The target is a DUF732 domain-containing protein from an unclassified Nyceiraevirus, possibly a single domain of it.

Target sequence: MTACSSESEPVATTTVTESAAPSTWSSAAQDQTFLAQVELIDEFSSTSRASKIDMGRNVCVGYEQGKQMGVLQILIEEYNADAAASFMHAATSVYCPEHLR

Starting antibody Fv, with heavy (HC) and light (LC) chains each numbered sequentially: VH: EVKLVESGGGLVQPGGSLKLSCATSGFTVSDYHMYWVRQNSEKRLEWVAFIWSLGGPKFYADIVKGRFTISRDNAKNTLYLQMSRLKSEDTAMYYCTRSNKVTIGGKDSLFGLDDWGQGTLVTVSA VL: DIQMTQTTSSLSASLGDRVTISCRASQDVSKFVNWYQQKPDGTVKLLIFYASKLQSGVPSRFSGSGSGTDYSLTISNLEQEDIATYFCQQDYLPPYTFGGGTKLEIL

All structures and binding outcomes described here are computational predictions, not measurements.

The first mutant combines LC F32I and LC L93Y. In the starting design, LC F32 lies against target K67 and LC L93 against target M69. Predicted binding is enhanced, and this mutant becomes the current lead. LC I32 keeps the K67 contact, while LC Y93 spans target M69, G70 and Q73 and hydrogen-bonds to Q73, which HC F59 now also reaches. Tyrosine's broad ring and polar tip plausibly suit this partly polar helical surface, although the two replacements are not tested separately.

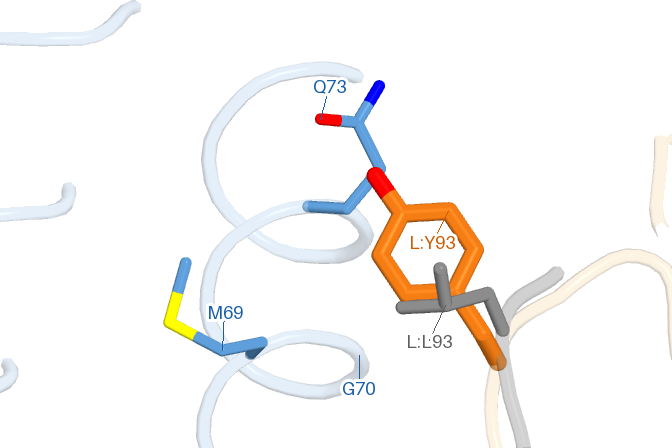
LC L93Y beside target M69, G70 and Q73, with the old side chain gray, the new one orange and target residues blue. In every panel, a dashed line is a polar contact in that particular model; only those that persist from model to model count as bonds in the text.

LC D91Y and LC Y93F alter two CDR-L3 residues: D91 holds target K67 by a salt bridge and a backbone hydrogen bond, and Y93 covers target M69, G70 and Q73. Modelled binding falls far below that of the current lead. No reliable complex is obtained. The pair removes both a negative charge and a hydroxyl, but either loss is only a possible cause.

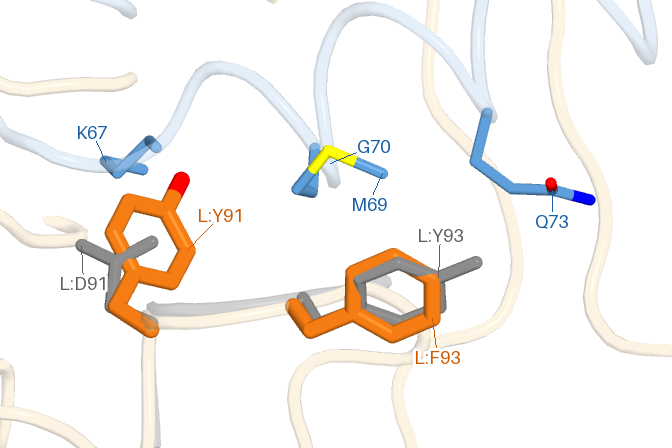
LC Y93F and D91Y overlaid on the lead's pose, with target K67, M69, G70 and Q73.

HC P57N is paired with LC Y92F. The proline rests on target M55 and E78, whereas the tyrosine only grazes target G66, K67 and G70. Relative to the current lead, the mutant is predicted to be a much poorer binder. Its position on the target is uncertain. Proline may help hold CDR-H2 in shape, a role asparagine would fill poorly.

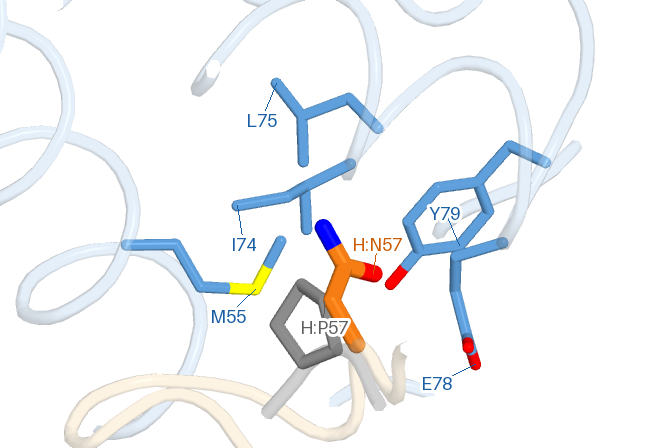
HC P57N overlaid on the lead's pose, near target M55, I74, L75, E78 and Y79.

The next mutant carries HC H33N, P57I and S109I with LC Y93L. HC H33 brushes target N58, HC P57 contacts M55 and E78, HC S109 hydrogen-bonds to Q65, and LC Y93 covers M69, G70 and Q73. The computed verdict is strongly detrimental. No dependable pose emerges. Aliphatic side chains cannot make the serine and tyrosine hydrogen bonds, and the proline is gone again, so several causes are possible.

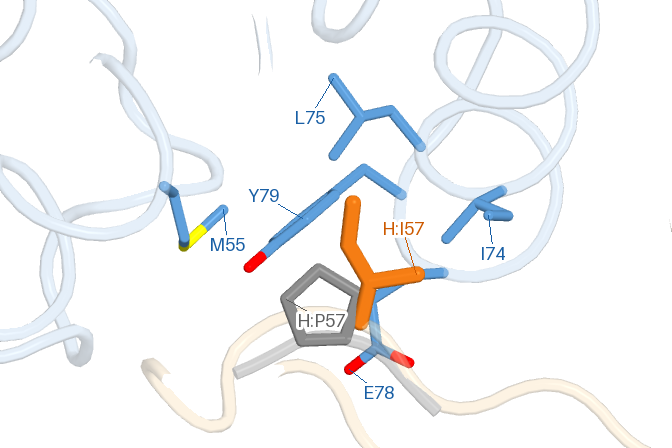
HC P57I overlaid on the lead's pose, near target M55, I74, L75, E78 and Y79.

HC L54K, F59V, K107N and S109T are introduced together. On the target, the leucine contacts A50, S51 and D54, the phenylalanine contacts Q73, I74 and E77, the lysine pairs with E64, and the serine hydrogen-bonds to Q65. The model suggests that affinity ends up far lower than before. HC K54 gains a salt bridge to D54 but loses A50, HC V59 reaches only I74, and HC N107 trades the E64 salt bridge for a hydrogen bond. HC T109 touches Q65 without bonding, and HC W52 loses target V71. One new charge pair apparently cannot offset these scattered losses.

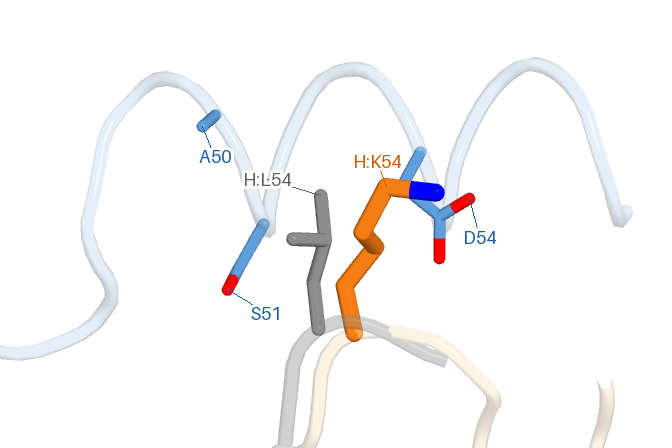
HC L54K with target A50, S51 and D54.

HC K58P and L110F replace a lysine with a backbone hydrogen bond to target E78 and a leucine that contacts target V61 and has a backbone bond to K67. With both in place, the antibody is expected to bind much more loosely. HC P58 scarcely reaches E78, and HC W52 and F59 lose target V71 and Q73, respectively. HC F110 keeps the leucine's contacts and adds a backbone bond to Q65, and new hydrogen bonds to target N58 and S51 appear elsewhere. Proline has no backbone NH to donate, so the lost E78 bond is a plausible contributor.

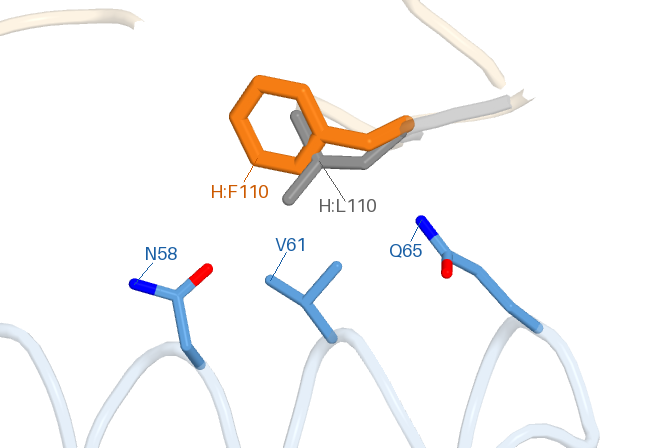
HC L110F with target N58, V61 and Q65.

Here HC S53Y, F59T and D108H are examined with LC D91L. HC S53 hydrogen-bonds to target D54 and N58, HC F59 lies across Q73, I74 and E77, HC D108 skims V61 and Q65, and LC D91 pairs with K67. Predicted binding is greatly diminished. The complex cannot be modelled with confidence. Tyrosine may be too large for the serine's polar site, but the other replacements could equally be responsible.

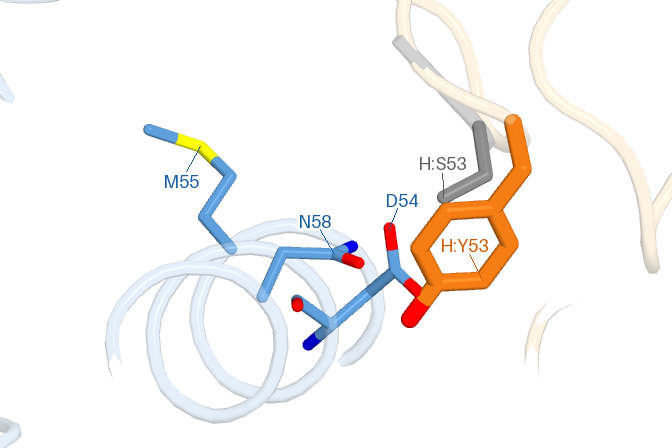
HC S53Y overlaid on the lead's pose, with target D54, M55 and N58.

LC Y93S and P94Y change neighbouring residues, the tyrosine covering target M69, G70 and Q73 and the proline resting on target G70 and I74. Computed binding is sharply down against the current lead. No convincing pose is found. Serine probably leaves the tyrosine's patch uncovered, while a large ring in place of proline may disturb the close approach of CDR-L3 to the helix.

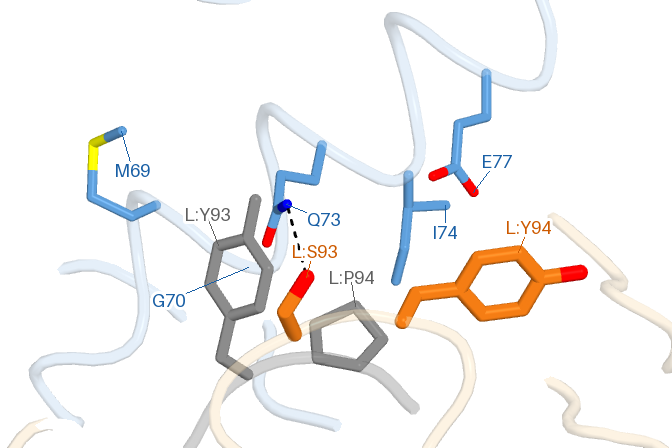
LC Y93S and P94Y with target M69, G70, Q73, I74 and E77.

HC W52F is combined with HC F111N. The tryptophan lies among target M55, N58, V71 and I74, and the phenylalanine touches target Q65. Compared with the current lead, this makes a far weaker binder in the model. The binding arrangement is unresolved. A smaller ring at HC 52 may underfill this largely hydrophobic patch, although its effect is not isolated.

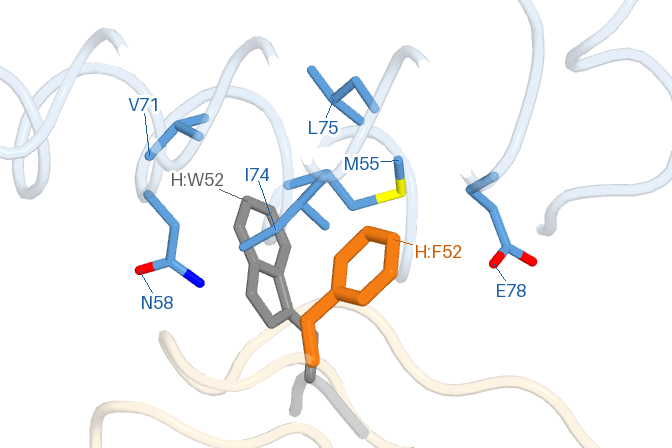
HC W52F with target M55, N58, V71, I74, L75 and E78.

HC S53K and P57R replace the serine bonded to target D54 and N58 and the proline resting on target M55 and E78. The pair is predicted to be highly detrimental. No trustworthy complex results. Although both positions face acidic target residues, long cationic side chains may not fit where compact ones sit.

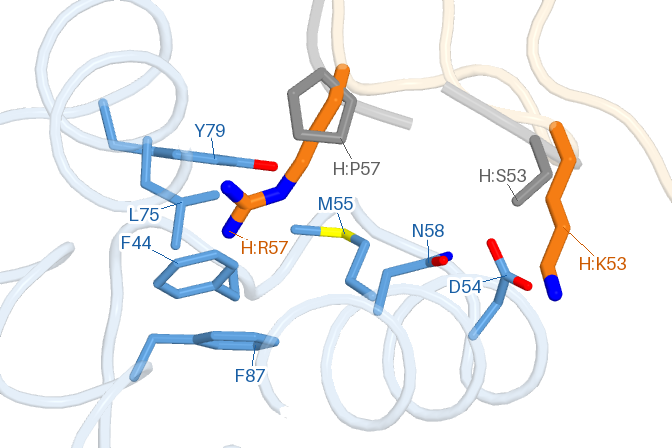
HC P57R and S53K overlaid on the lead's pose, near target D54, M55, N58, L75 and Y79.

HC W52F returns with HC S109N, HC L110S and LC Y92L. HC W52 contacts target M55, N58, V71 and I74, HC S109 bonds to Q65, HC L110 meets V61 and K67, and LC Y92 lightly touches G66, K67 and G70. The model puts affinity far below that of the current lead. The pose is again unreliable. This agrees with a preference for tryptophan at HC 52, without establishing it.

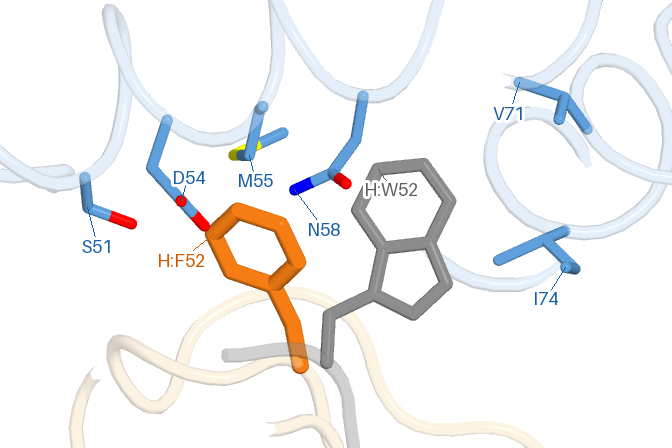
HC W52F overlaid on the lead's pose, near target M55, N58, V71 and I74.

HC L54Y and LC D91E enlarge the leucine against target A50, S51 and D54 and lengthen the aspartate paired with target K67. So altered, the antibody is expected to hold the target far less tightly. It cannot be placed with confidence. Glutamate preserves the charge, which suggests a problem with its geometry, the bulk of the tyrosine, or both.

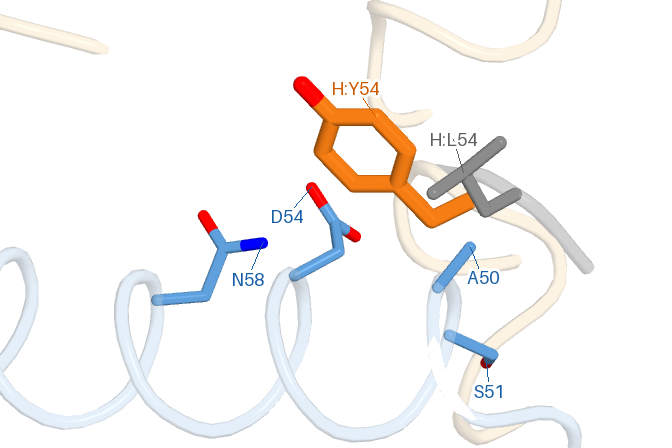
HC L54Y overlaid on the lead's pose, with target A50, S51, D54 and N58.

HC G56T and F111D are examined next. The glycine makes only marginal contact with target S51, and the phenylalanine lies against target Q65. Predicted binding is enhanced, and the mutant becomes the current lead. HC T56 contacts target M55 and hydrogen-bonds to Y79, whereas HC D111 has no persistent target contact. HC K101 gains a salt bridge to target D54, HC I104 reaches R57 and HC L110 meets Q65. The HC W52 contact with I74, the HC K107 salt bridge and HC S109 packing on Q65 are lost. Threonine's methyl and hydroxyl seem suited to the M55/Y79 site, but shifts around CDR-H3 may matter as well.

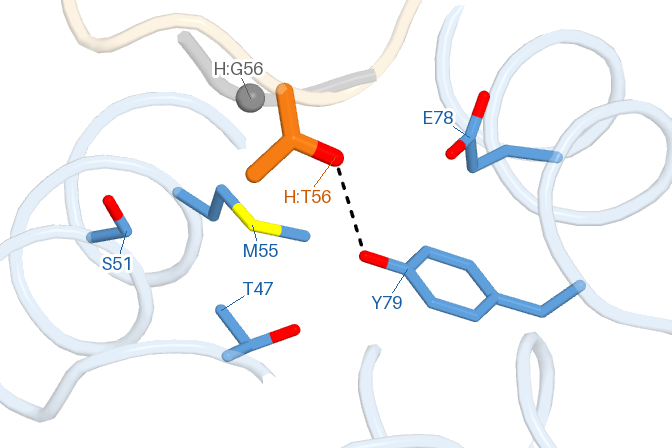
HC G56T with target T47, S51, M55, E78 and Y79.

HC T56R and L110T are combined with LC D91E and Y96N. HC T56 engages target M55 and Y79, HC L110 contacts Q65, LC D91 pairs with K67, and LC Y96 just reaches I74. Modelled binding drops far below the current lead's. No reliable pose is obtained. Arginine may overfill the threonine's site, though the other three replacements prevent firm attribution.

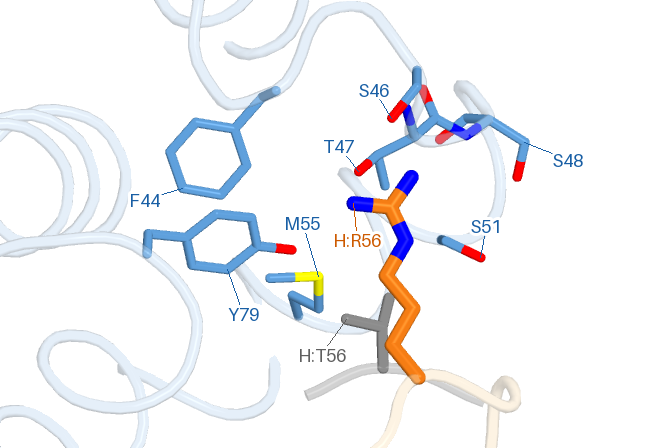
HC T56R overlaid on the lead's pose, near target T47, S51, M55 and Y79.

HC F50M, S53N, K58R and V102Y form the next mutant. The phenylalanine contacts target I74, the serine hydrogen-bonds to D54, the lysine has a backbone bond to E78, and the valine grazes V61 and Q65. Relative to the current lead, it is predicted to be a better binder, and it takes over as lead. HC M50 keeps I74, HC N53 bonds to both D54 and N58, HC R58 adds a salt bridge to the E78 backbone bond, and HC Y102 only brushes D54. Contacts with target A50 and R57 disappear. The added polar interactions are a likely source of the gain, though no replacement is isolated.

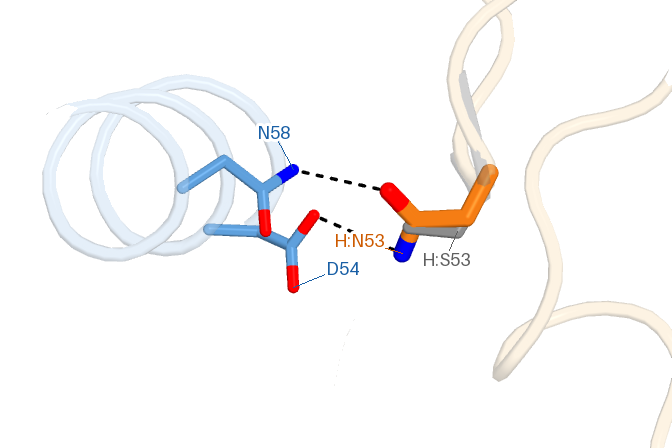
HC S53N with target D54 and N58.

HC F59G and LC D91R remove the ring lying across target Q73, I74 and E77 and reverse the charge paired with target K67. The computed effect is essentially inconsequential, and the current lead is retained. HC G59 hardly touches I74, LC R91 brings a like charge near K67, and HC L110 loses Q65. However, HC D111 now forms a salt bridge with K67, HC L54 contacts target S51 and LC I32 contacts target G66. The substitute salt bridge may compensate; the contacts do not clearly explain why losing the ring is tolerated.

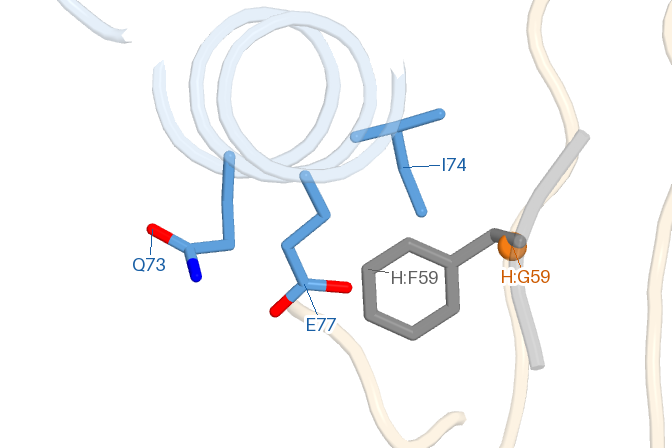
HC F59G with target Q73, I74 and E77.

HC L54F and LC Y93S replace the leucine touching target D54 and the tyrosine covering target M69, G70 and Q73. The model suggests that affinity is lower than before. HC F54 extends to target A50 and S51, but LC S93 only skims G70 and Q73 and loses the hydrogen bond. Losing the tyrosine probably outweighs any added packing.

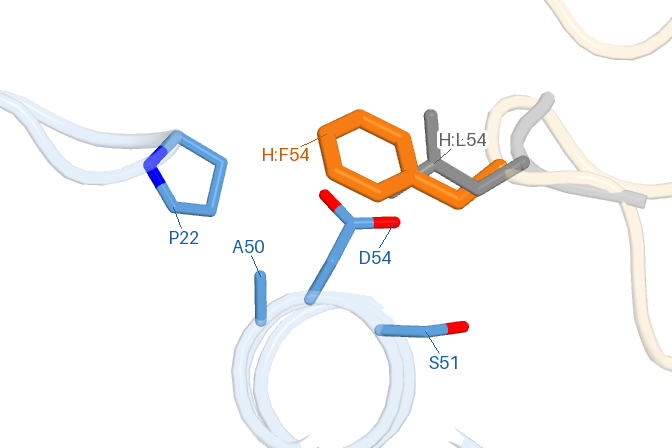
HC L54F with target P22, A50, S51 and D54.

The best design overall carries LC F32I and L93Y with HC F50M, S53N, G56T, K58R, V102Y and F111D. It is predicted to bind far better than the starting antibody, with a confidently modelled interface.

Final sequence: VH: EVKLVESGGGLVQPGGSLKLSCATSGFTVSDYHMYWVRQNSEKRLEWVAMIWNLGTPRFYADIVKGRFTISRDNAKNTLYLQMSRLKSEDTAMYYCTRSNKYTIGGKDSLDGLDDWGQGTLVTVSA VL: DIQMTQTTSSLSASLGDRVTISCRASQDVSKIVNWYQQKPDGTVKLLIFYASKLQSGVPSRFSGSGSGTDYSLTISNLEQEDIATYFCQQDYYPPYTFGGGTKLEIL

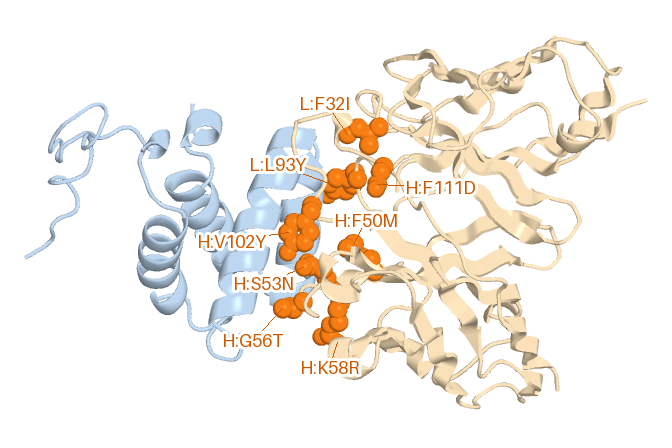
The final complex, with the target pale blue, the antibody pale orange and side chains differing from the start as orange spheres.

The predictions favor an interface carried mainly by CDR-H2 and CDR-L3 on the target's helices. Hydrophobic coverage comes from HC W52 at target M55, N58 and V71, HC P57 at I74, L75 and E78, and HC M50 and LC P94 at I74. Small polar side chains suit HC 53 and 56, with asparagine bonding to target D54 and N58 and threonine to Y79. LC 93 appears to need tyrosine's ring and hydroxyl for target M69, G70 and Q73. Positive charges at HC K101, R58 and K65 meet target D54, E78 and E77, respectively, while target K67 favors an acidic partner, normally LC D91. Neither that aspartate nor HC F59 is indispensable in a background containing HC D111.

The predictions disfavor long or bulky side chains at HC 53 and 56, proline at HC 58, and replacement of HC W52, HC L54, HC P57, HC L110 or LC Y93. Because every mutant carries several replacements, these position-specific preferences remain inferences.